# Redesigning a minibinder for a Tle cognate immunity protein

A tyrosine stands on one of the strands of this binding site, alongside a group of arginines, a loop phenylalanine and a helix with both greasy and polar side chains. The target is a Tle cognate immunity protein 4 C-terminal domain-containing protein from Sphingomonadaceae, possibly just one domain of it.

Target sequence: MVHVASGLRFPTEFAGFTRMRERAFDPGGEYIAVGYDRPLGTGSDRIVVRIAVVHIEDMSAHDHYEIMRQSTMSHFSAPTLLSQGPTKIPNQRRLDAYRGTFTGARDNQPWLFSLTTVNYGYWSGRMTAAYPENQAAEAQKQLGTLLAAIRLQQPKPPKR

The binder is a 64-residue minibinder that meets the site mainly through its first and third helices.

Starting design: MSERELIKILIDMLRSIFKLSGKSEERYEEQSDIVIEVVRKGEENGEDDDDVLDEVFYLMIQYR

Predicted starting complex, target first:
Amino acid sequence: MVHVASGLRFPTEFAGFTRMRERAFDPGGEYIAVGYDRPLGTGSDRIVVRIAVVHIEDMSAHDHYEIMRQSTMSHFSAPTLLSQGPTKIPNQRRLDAYRGTFTGARDNQPWLFSLTTVNYGYWSGRMTAAYPENQAAEAQKQLGTLLAAIRLQQPKPPKR
Amino acid sequence: MSERELIKILIDMLRSIFKLSGKSEERYEEQSDIVIEVVRKGEENGEDDDDVLDEVFYLMIQYR
């Protein structure tokens, strides 16, 4: 899949992840979301990722993060903030980005999850990632691969 | 999650958007009714909770 408005690519297979779904929330393609997942281990455990790309002007990455933080945490029972703050995107270190990390319960086990927001100017990005805590080492390795591949893409501002 | 829980989460999201934009209480009440309607329609249609959240987020950002 190619997000025509931004030029971003969301292939069916991406850094070992499979695209499970995609949706546009407007006719003009100014707000899309894409879901990726990947198996962990031999059971049914998965890393779950959702990426959204949206045209938001006049909104910092921190404000975007604060708007979405409670809804992100609400997907888990007894969610606990582990850390939050401004963050750097490799090879795009001047970008306005914000990230929080959390733990909470889901499916009767502990999970780790994160919310990252990025202000690209015309476009804003949001990514959530979640996985069972008892598989964190493997999940973090596989997410690192995905994040490195996404980092190589930049959304294009619209042509005038 | 339950309809009531989703509405509560989205109303809190709406408060955050209005706090950041400085919009009036009158507009907040109007947007709150829209949130409830979007959630009820999403439940009737079997929409995923994440999609309902994104629908509401987009609507509220557009009219902030």

All structures and binding changes here are computed predictions, not measurements. Each candidate is built on the best design so far and compared with it.

## 1. E55F + F57Y

This pair in the binder's third helix is expected to hurt binding. Phe55 still touches the target's Phe25, but gives up the salt bridge that Glu55 makes with the target's Arg23. Tyr57 keeps the contacts of Phe57 with the target's Tyr31, Ile56, His64, Ile67 and Met68, and adds a hydrogen bond to His64. The lost charge or a hydroxyl in greasy surroundings could be responsible. The starting design stays.

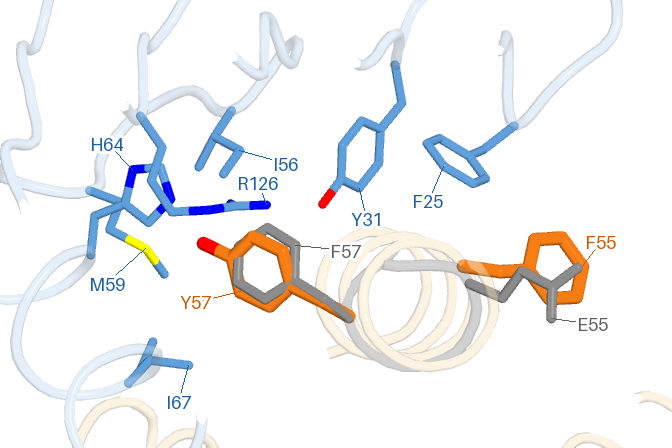
E55F and F57Y, with old side chains in gray, new ones in orange and target residues, including Phe25, Tyr31 and His64, in blue. The close-ups each come from a single predicted structure, whose polar contacts are dashed; only those that persist from model to model count as bonds in the text.

## 2. D12N + S16Q + Y58K

Together these substitutions are expected to help. In the first helix, Asn12 reaches the target's Gln70, and Gln16 lies against its Ile67 as the serine did. In the third, Lys58 keeps the tyrosine's contact with the target's Tyr31, leaves Asp26 and Val54, and rests on Phe25 while hydrogen bonding to its backbone.

Lysine may suit this spot because its carbon chain can lie along a ring while its tip donates a hydrogen bond, though no substitution can take sole credit. All three carry forward, even though the binder's Glu55 loses its salt bridge.

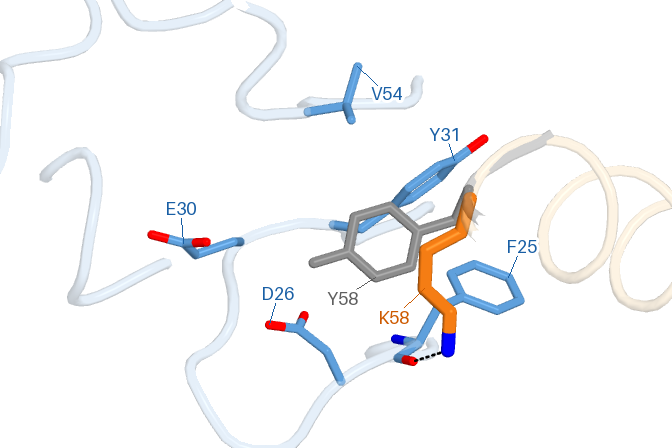
Y58K beside the target's Phe25, Asp26, Tyr31 and Val54.

## 3. D48A + D51F

Replacing these aspartates is expected to hurt badly. Beforehand, the binder's Asp48 pairs with the target's Arg21, and Asp51 with its Arg23 and Arg50. Afterwards the binder cannot be placed reliably, so there are no new contacts to read. Removing negative charge opposite an arginine cluster is a likely cause, and the pair is dropped.

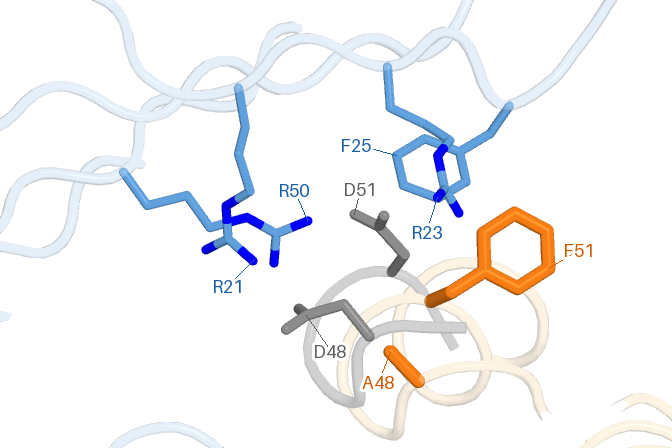
D48A and D51F facing the target's Arg21, Arg23, Phe25 and Arg50.

## 4. L20V + I61L

These conservative swaps are expected to help. Val20, in the first helix, keeps leucine's contacts with the target's Asp63 and Ile67. Leu61, in the third, stays on the target's Ile56 but leaves Met59, while the binder's Met13 gains the target's Met68. The hydrophobic surfaces may fit more comfortably, although the contacts offer no clear explanation. This becomes the best design so far.

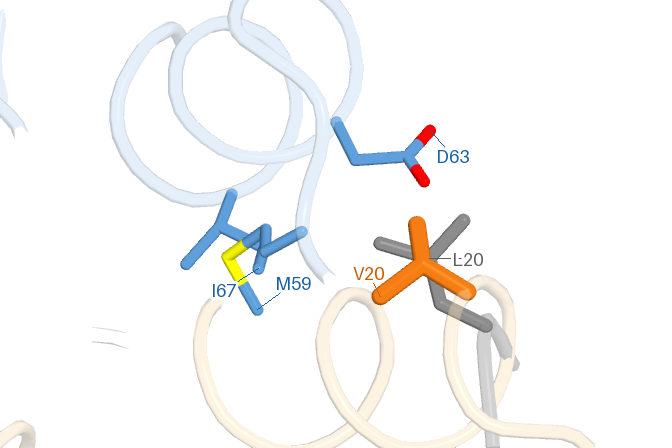
L20V near the target's Met59, Asp63 and Ile67.

## 5. I17V + L53I

The prediction is that this pair helps. The smaller Val17 still touches the target's Ile67, and position 53 in the third helix shifts from the target's Met68 to its Ser71. The binder's Met1 picks up the target's Ser74, while Met13 loses Met68. Contacts are mostly exchanged, so any benefit may lie in how the branched side chains settle against the target helix. Both substitutions are kept.

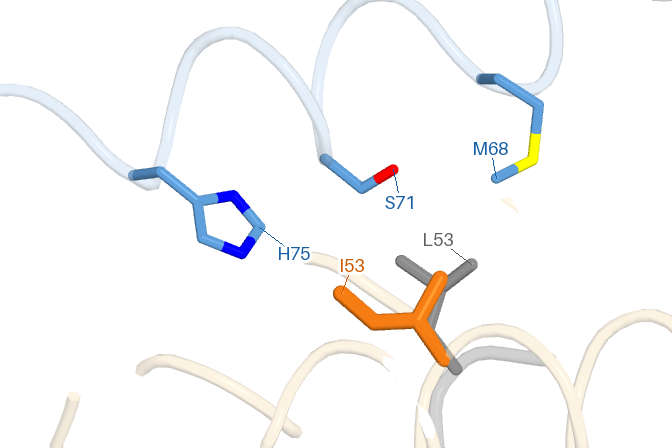
L53I next to the target's Met68, Ser71 and His75.

## 6. E29A + Q62D

Little change is expected here. Neither position, in the binder's second and third helices respectively, has a lasting contact with the target before or after. Elsewhere, the binder's Glu55 moves onto the target's Arg23 and Phe25, and Lys58 loses its backbone hydrogen bond, without evident net effect. The pair is not adopted.

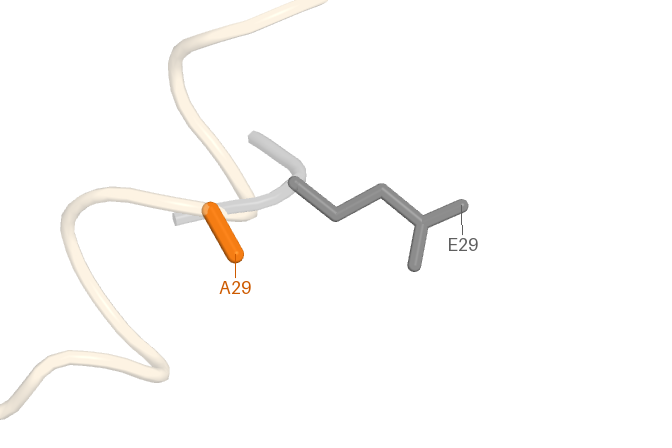
E29A, with no target residue close enough to draw.

## 7. R15K + E55M

This candidate is expected neither to help nor to hurt. Position 15 stays clear of the target. The binder's Glu55 only grazes the target's Arg23 and Phe25, whereas Met55 settles against Phe25. Methionine is a reasonable partner for a ring, but the contact seems to add little, and the best design so far stands.

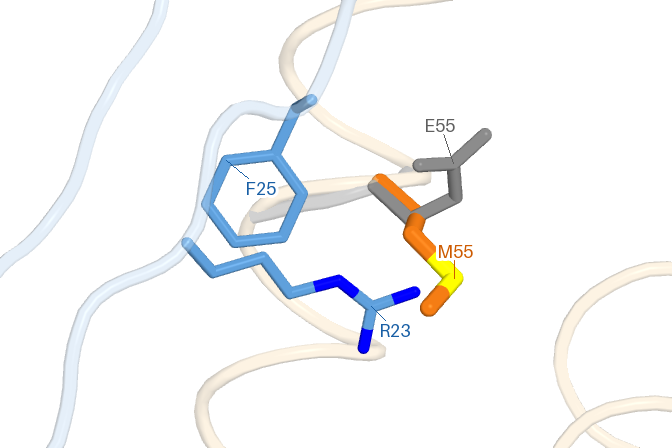
E55M near the target's Arg23 and Phe25.

## 8. D48T + L59M + Y63N

Predicted binding holds about level. Thr48, in a binder loop, merely brushes the target's Arg21, with which the aspartate forms a salt bridge. Positions 59 and 63 remain off the interface. That bridge therefore looks dispensable, which points to D51F as the likelier problem in candidate 3. Nothing is carried forward.

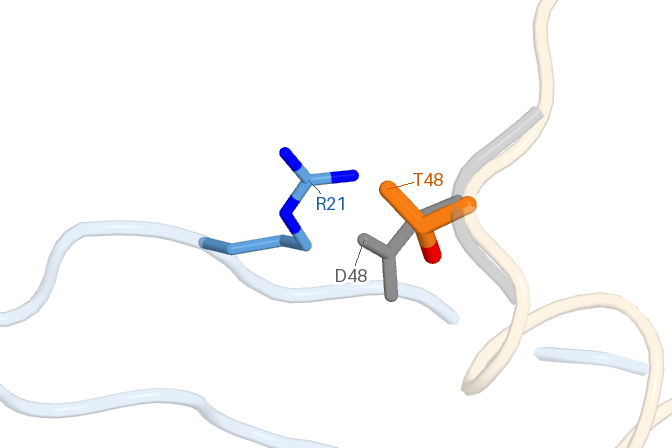
D48T beside the target's Arg21.

## 9. V17P + F57L

The pair is expected to hurt severely. Pro17 loses valine's contact with the target's Ile67, and proline tends to disrupt a helix. Leu57 reaches only the target's Tyr31, whereas phenylalanine also spans Ile56, His64, Ile67 and Met68. The binder's Phe18 newly meets the target's Met59 and Ile67, suggesting a rearranged first helix. Either substitution could do the damage, and both are discarded.

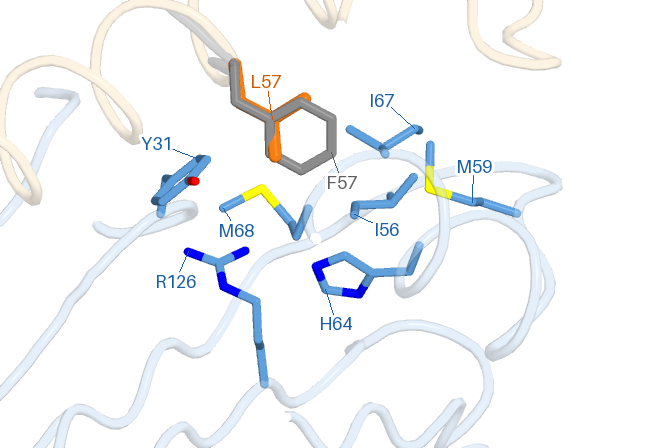
F57L among the target's Tyr31, Ile56, His64, Ile67 and Met68.

## 10. V38I + K41Q

No real difference is predicted. Both positions lie in the binder's second helix, away from the target, and the only new contact is between the binder's Glu55 and the target's Phe25. Mild substitutions this far out appear to matter little, and these are left behind.

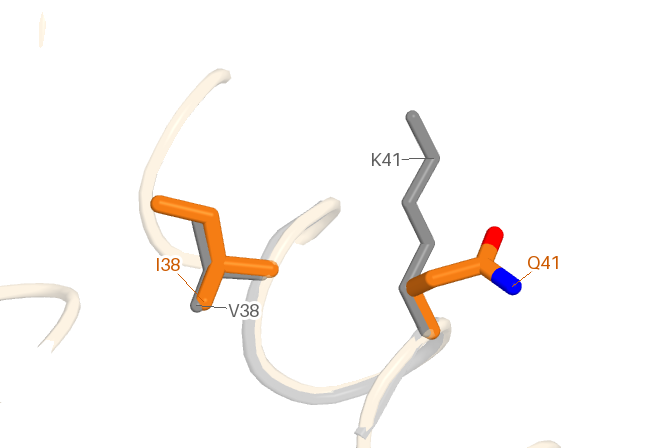
V38I and K41Q, too far from the target for any of its residues to appear.

## 11. L10A + E47D

Binding is expected to stay much the same. Position 10 makes no lasting contact either way, and Asp47, in the binder's loop, preserves glutamate's salt bridge to the target's Arg23. Either acid evidently reaches. The binder's Met13 slips off the target's Ile67 at no apparent overall cost, and the best design so far is unchanged.

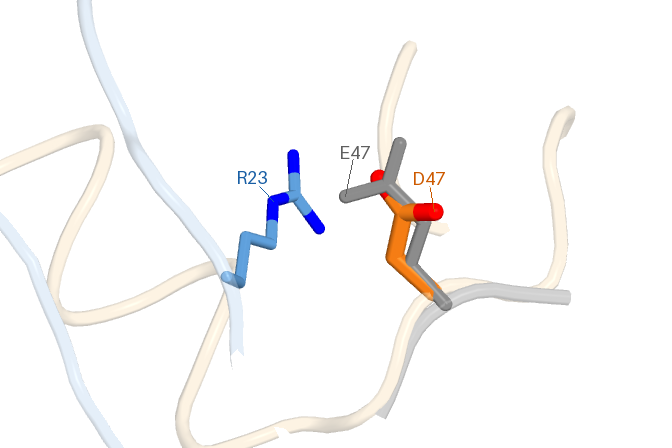
E47D facing the target's Arg23.

## 12. V20H + D51Y

These substitutions are expected to hurt. His20 hydrogen bonds to the target's Asp63 but leaves Ile67. Tyr51 still lies against the target's Arg23 and Phe25, yet cannot replace aspartate's salt bridges to Arg21, Arg23 and Arg50. As in candidate 3, an aromatic ring at 51 accompanies a setback, suggesting that the charge matters, though His20 may contribute. Neither is kept.

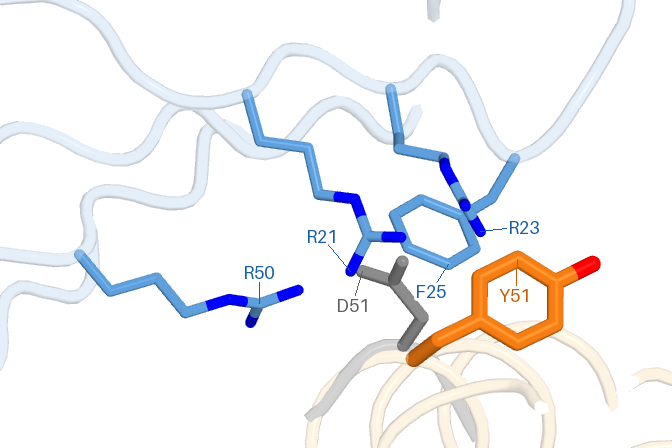
D51Y amid the target's Arg21, Arg23, Phe25 and Arg50.

## 13. E29A + E55M

Recombining these earlier substitutions is expected to be neutral. Ala29 stays away from the target, Met55 again leans on the target's Phe25, and the binder's Lys58 adds a contact with the target's Asp26. Extra contact beside this loop again brings no evident advantage, so the pair is set aside.

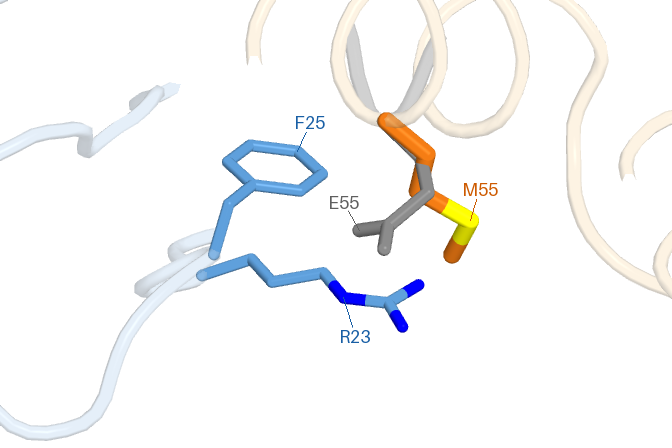
E55M alongside the target's Arg23 and Phe25.

## 14. V20K + K58Q

The expected result is a draw. Lys20 keeps valine's contacts with the target's Asp63 and Ile67 and adds a salt bridge to Asp63. Gln58 touches the target's Phe25, Asp26 and Tyr31, but lacks lysine's hydrogen bond to the Phe25 backbone. A gain may offset a loss, or both positions may simply be tolerant. Val20 and Lys58 stay.

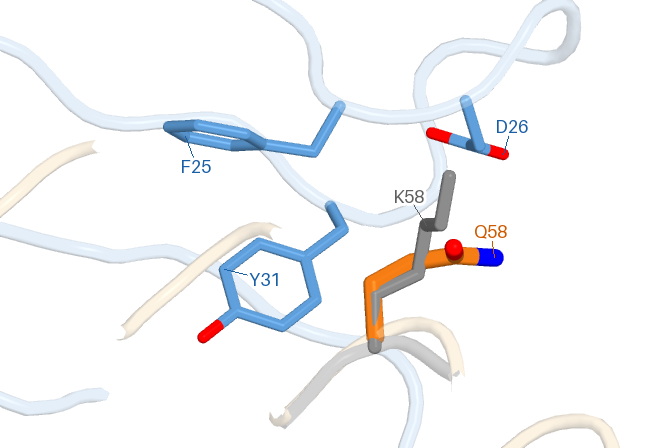
K58Q near the target's Phe25, Asp26 and Tyr31.

## 15. D50E + D54A

This third-helix pair is expected to hurt greatly. The binder's Asp50 hydrogen bonds to the target's His75 and Arg50, while the longer Glu50 pairs with Arg21 and Arg23 instead. Ala54 still touches the target's Phe25 and Tyr31, but loses aspartate's hydrogen bond to Tyr31 and salt bridges to Arg50 and Arg126. The binder's Asp48 also lets go of Arg21.

The new bridges do not compensate, which suggests that the placement of the acids matters. The candidate is rejected.

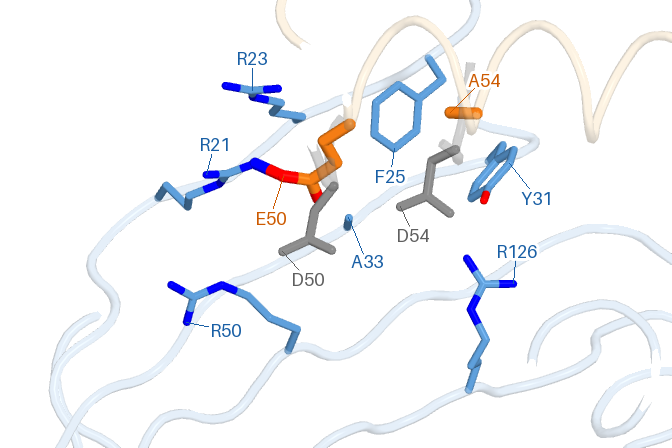
D50E and D54A with the target's Arg21, Arg23, Tyr31, Arg50 and Arg126.

## 16. I9R + F57L

Here the substitutions are expected to hurt sharply. Arg9, in the first helix, keeps isoleucine's contacts with the target's Ser71 and Ser74 and adds hydrogen bonds to His75 and the Ser71 backbone. Leu57 again retains only the target's Tyr31. This time no proline is involved, so suspicion falls more heavily on the missing ring. Both are dropped.

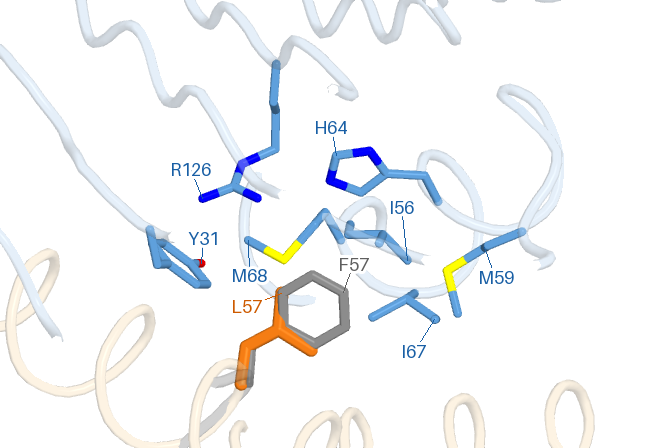
F57L opposite the target's Tyr31, Ile56, His64, Ile67 and Met68.

## 17. K19R + E47D + E55M

The trio is expected to make little difference. Arg19, in the first helix, comes just within reach of the target's Glu66. Asp47 maintains the bridge to the target's Arg23, and Met55 rests on its Phe25. The binder's Lys58 loses its backbone hydrogen bond, as in candidate 6, so that bond seems optional. None of the three is adopted.

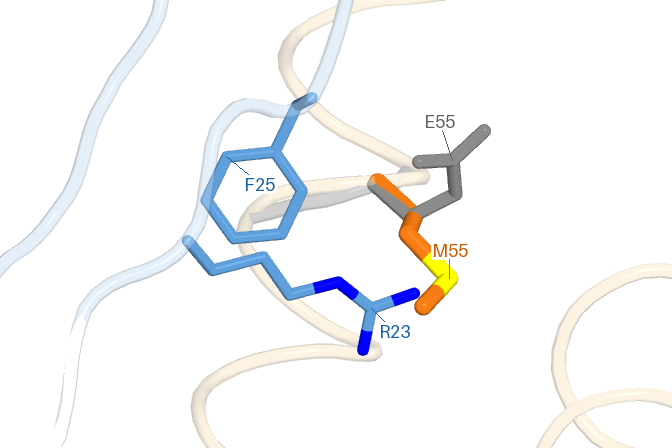
E55M shown with the target's Arg23 and Phe25.

## 18. E47Q + F57L + K58V

Expect this combination to hurt heavily. Neutral Gln47 loses the salt bridge to the target's Arg23. Val58 touches the target's Phe25 and Tyr31 without hydrogen bonding, and Leu57 once more holds only Tyr31. F57L is never tested alone, but every candidate carrying it fares far worse, probably because leucine cannot fill the space between the target's strands and helix. The candidate is discarded.

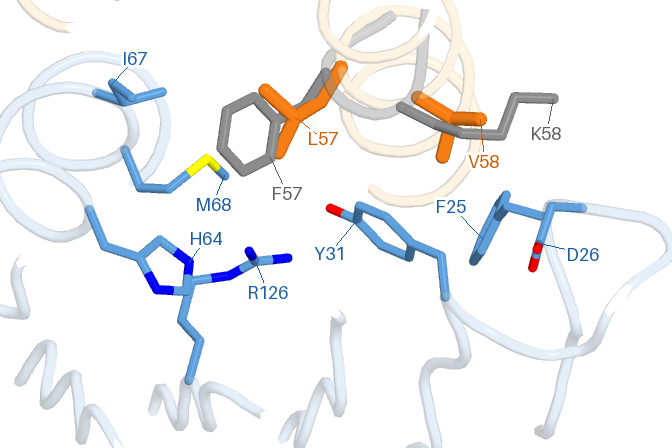
F57L and K58V beside the target's Phe25, Tyr31, His64, Ile67 and Met68.

## The final design and what the target wants

The best design overall is candidate 5, which carries D12N + S16Q + I17V + L20V + L53I + Y58K + I61L. It is predicted to bind far better than the start, with a confidently modelled interface.

Final design: MSERELIKILINMLRQVFKVSGKSEERYEEQSDIVIEVVRKGEENGEDDDDVIDEVFKLMLQYR

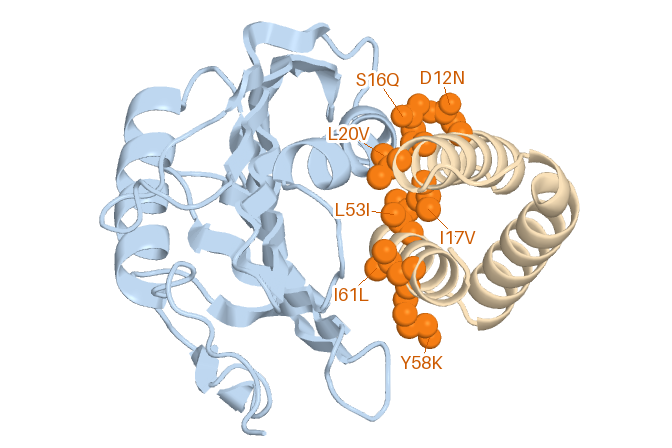
The final complex, with the target in pale blue, the binder in pale orange and side chains that differ from the start as orange spheres.

The predictions favor a third helix that combines well-placed acids with an aromatic anchor. The binder's Asp50, Asp51 and Asp54 engage the target's arginines, Tyr31 and His75, while its Phe57 spans the target's Tyr31, Ile56, His64, Ile67 and Met68.

Around that core, they favor modest aliphatic side chains at binder positions 17, 20, 53 and 61, against the target's helix and Ile56, together with Asn12, Gln16 and Lys58. These arrive in groups, so their individual value is uncertain. Binder positions 48 and 55 look more forgiving, and position 47 accepts either acid.

The predictions argue against leucine at binder position 57, aromatic rings at 51 and disturbing the aspartates at 50 and 54, and they give reason to avoid proline at 17. New hydrogen bonds and salt bridges are not predicted to make up for losing the central ring or acids.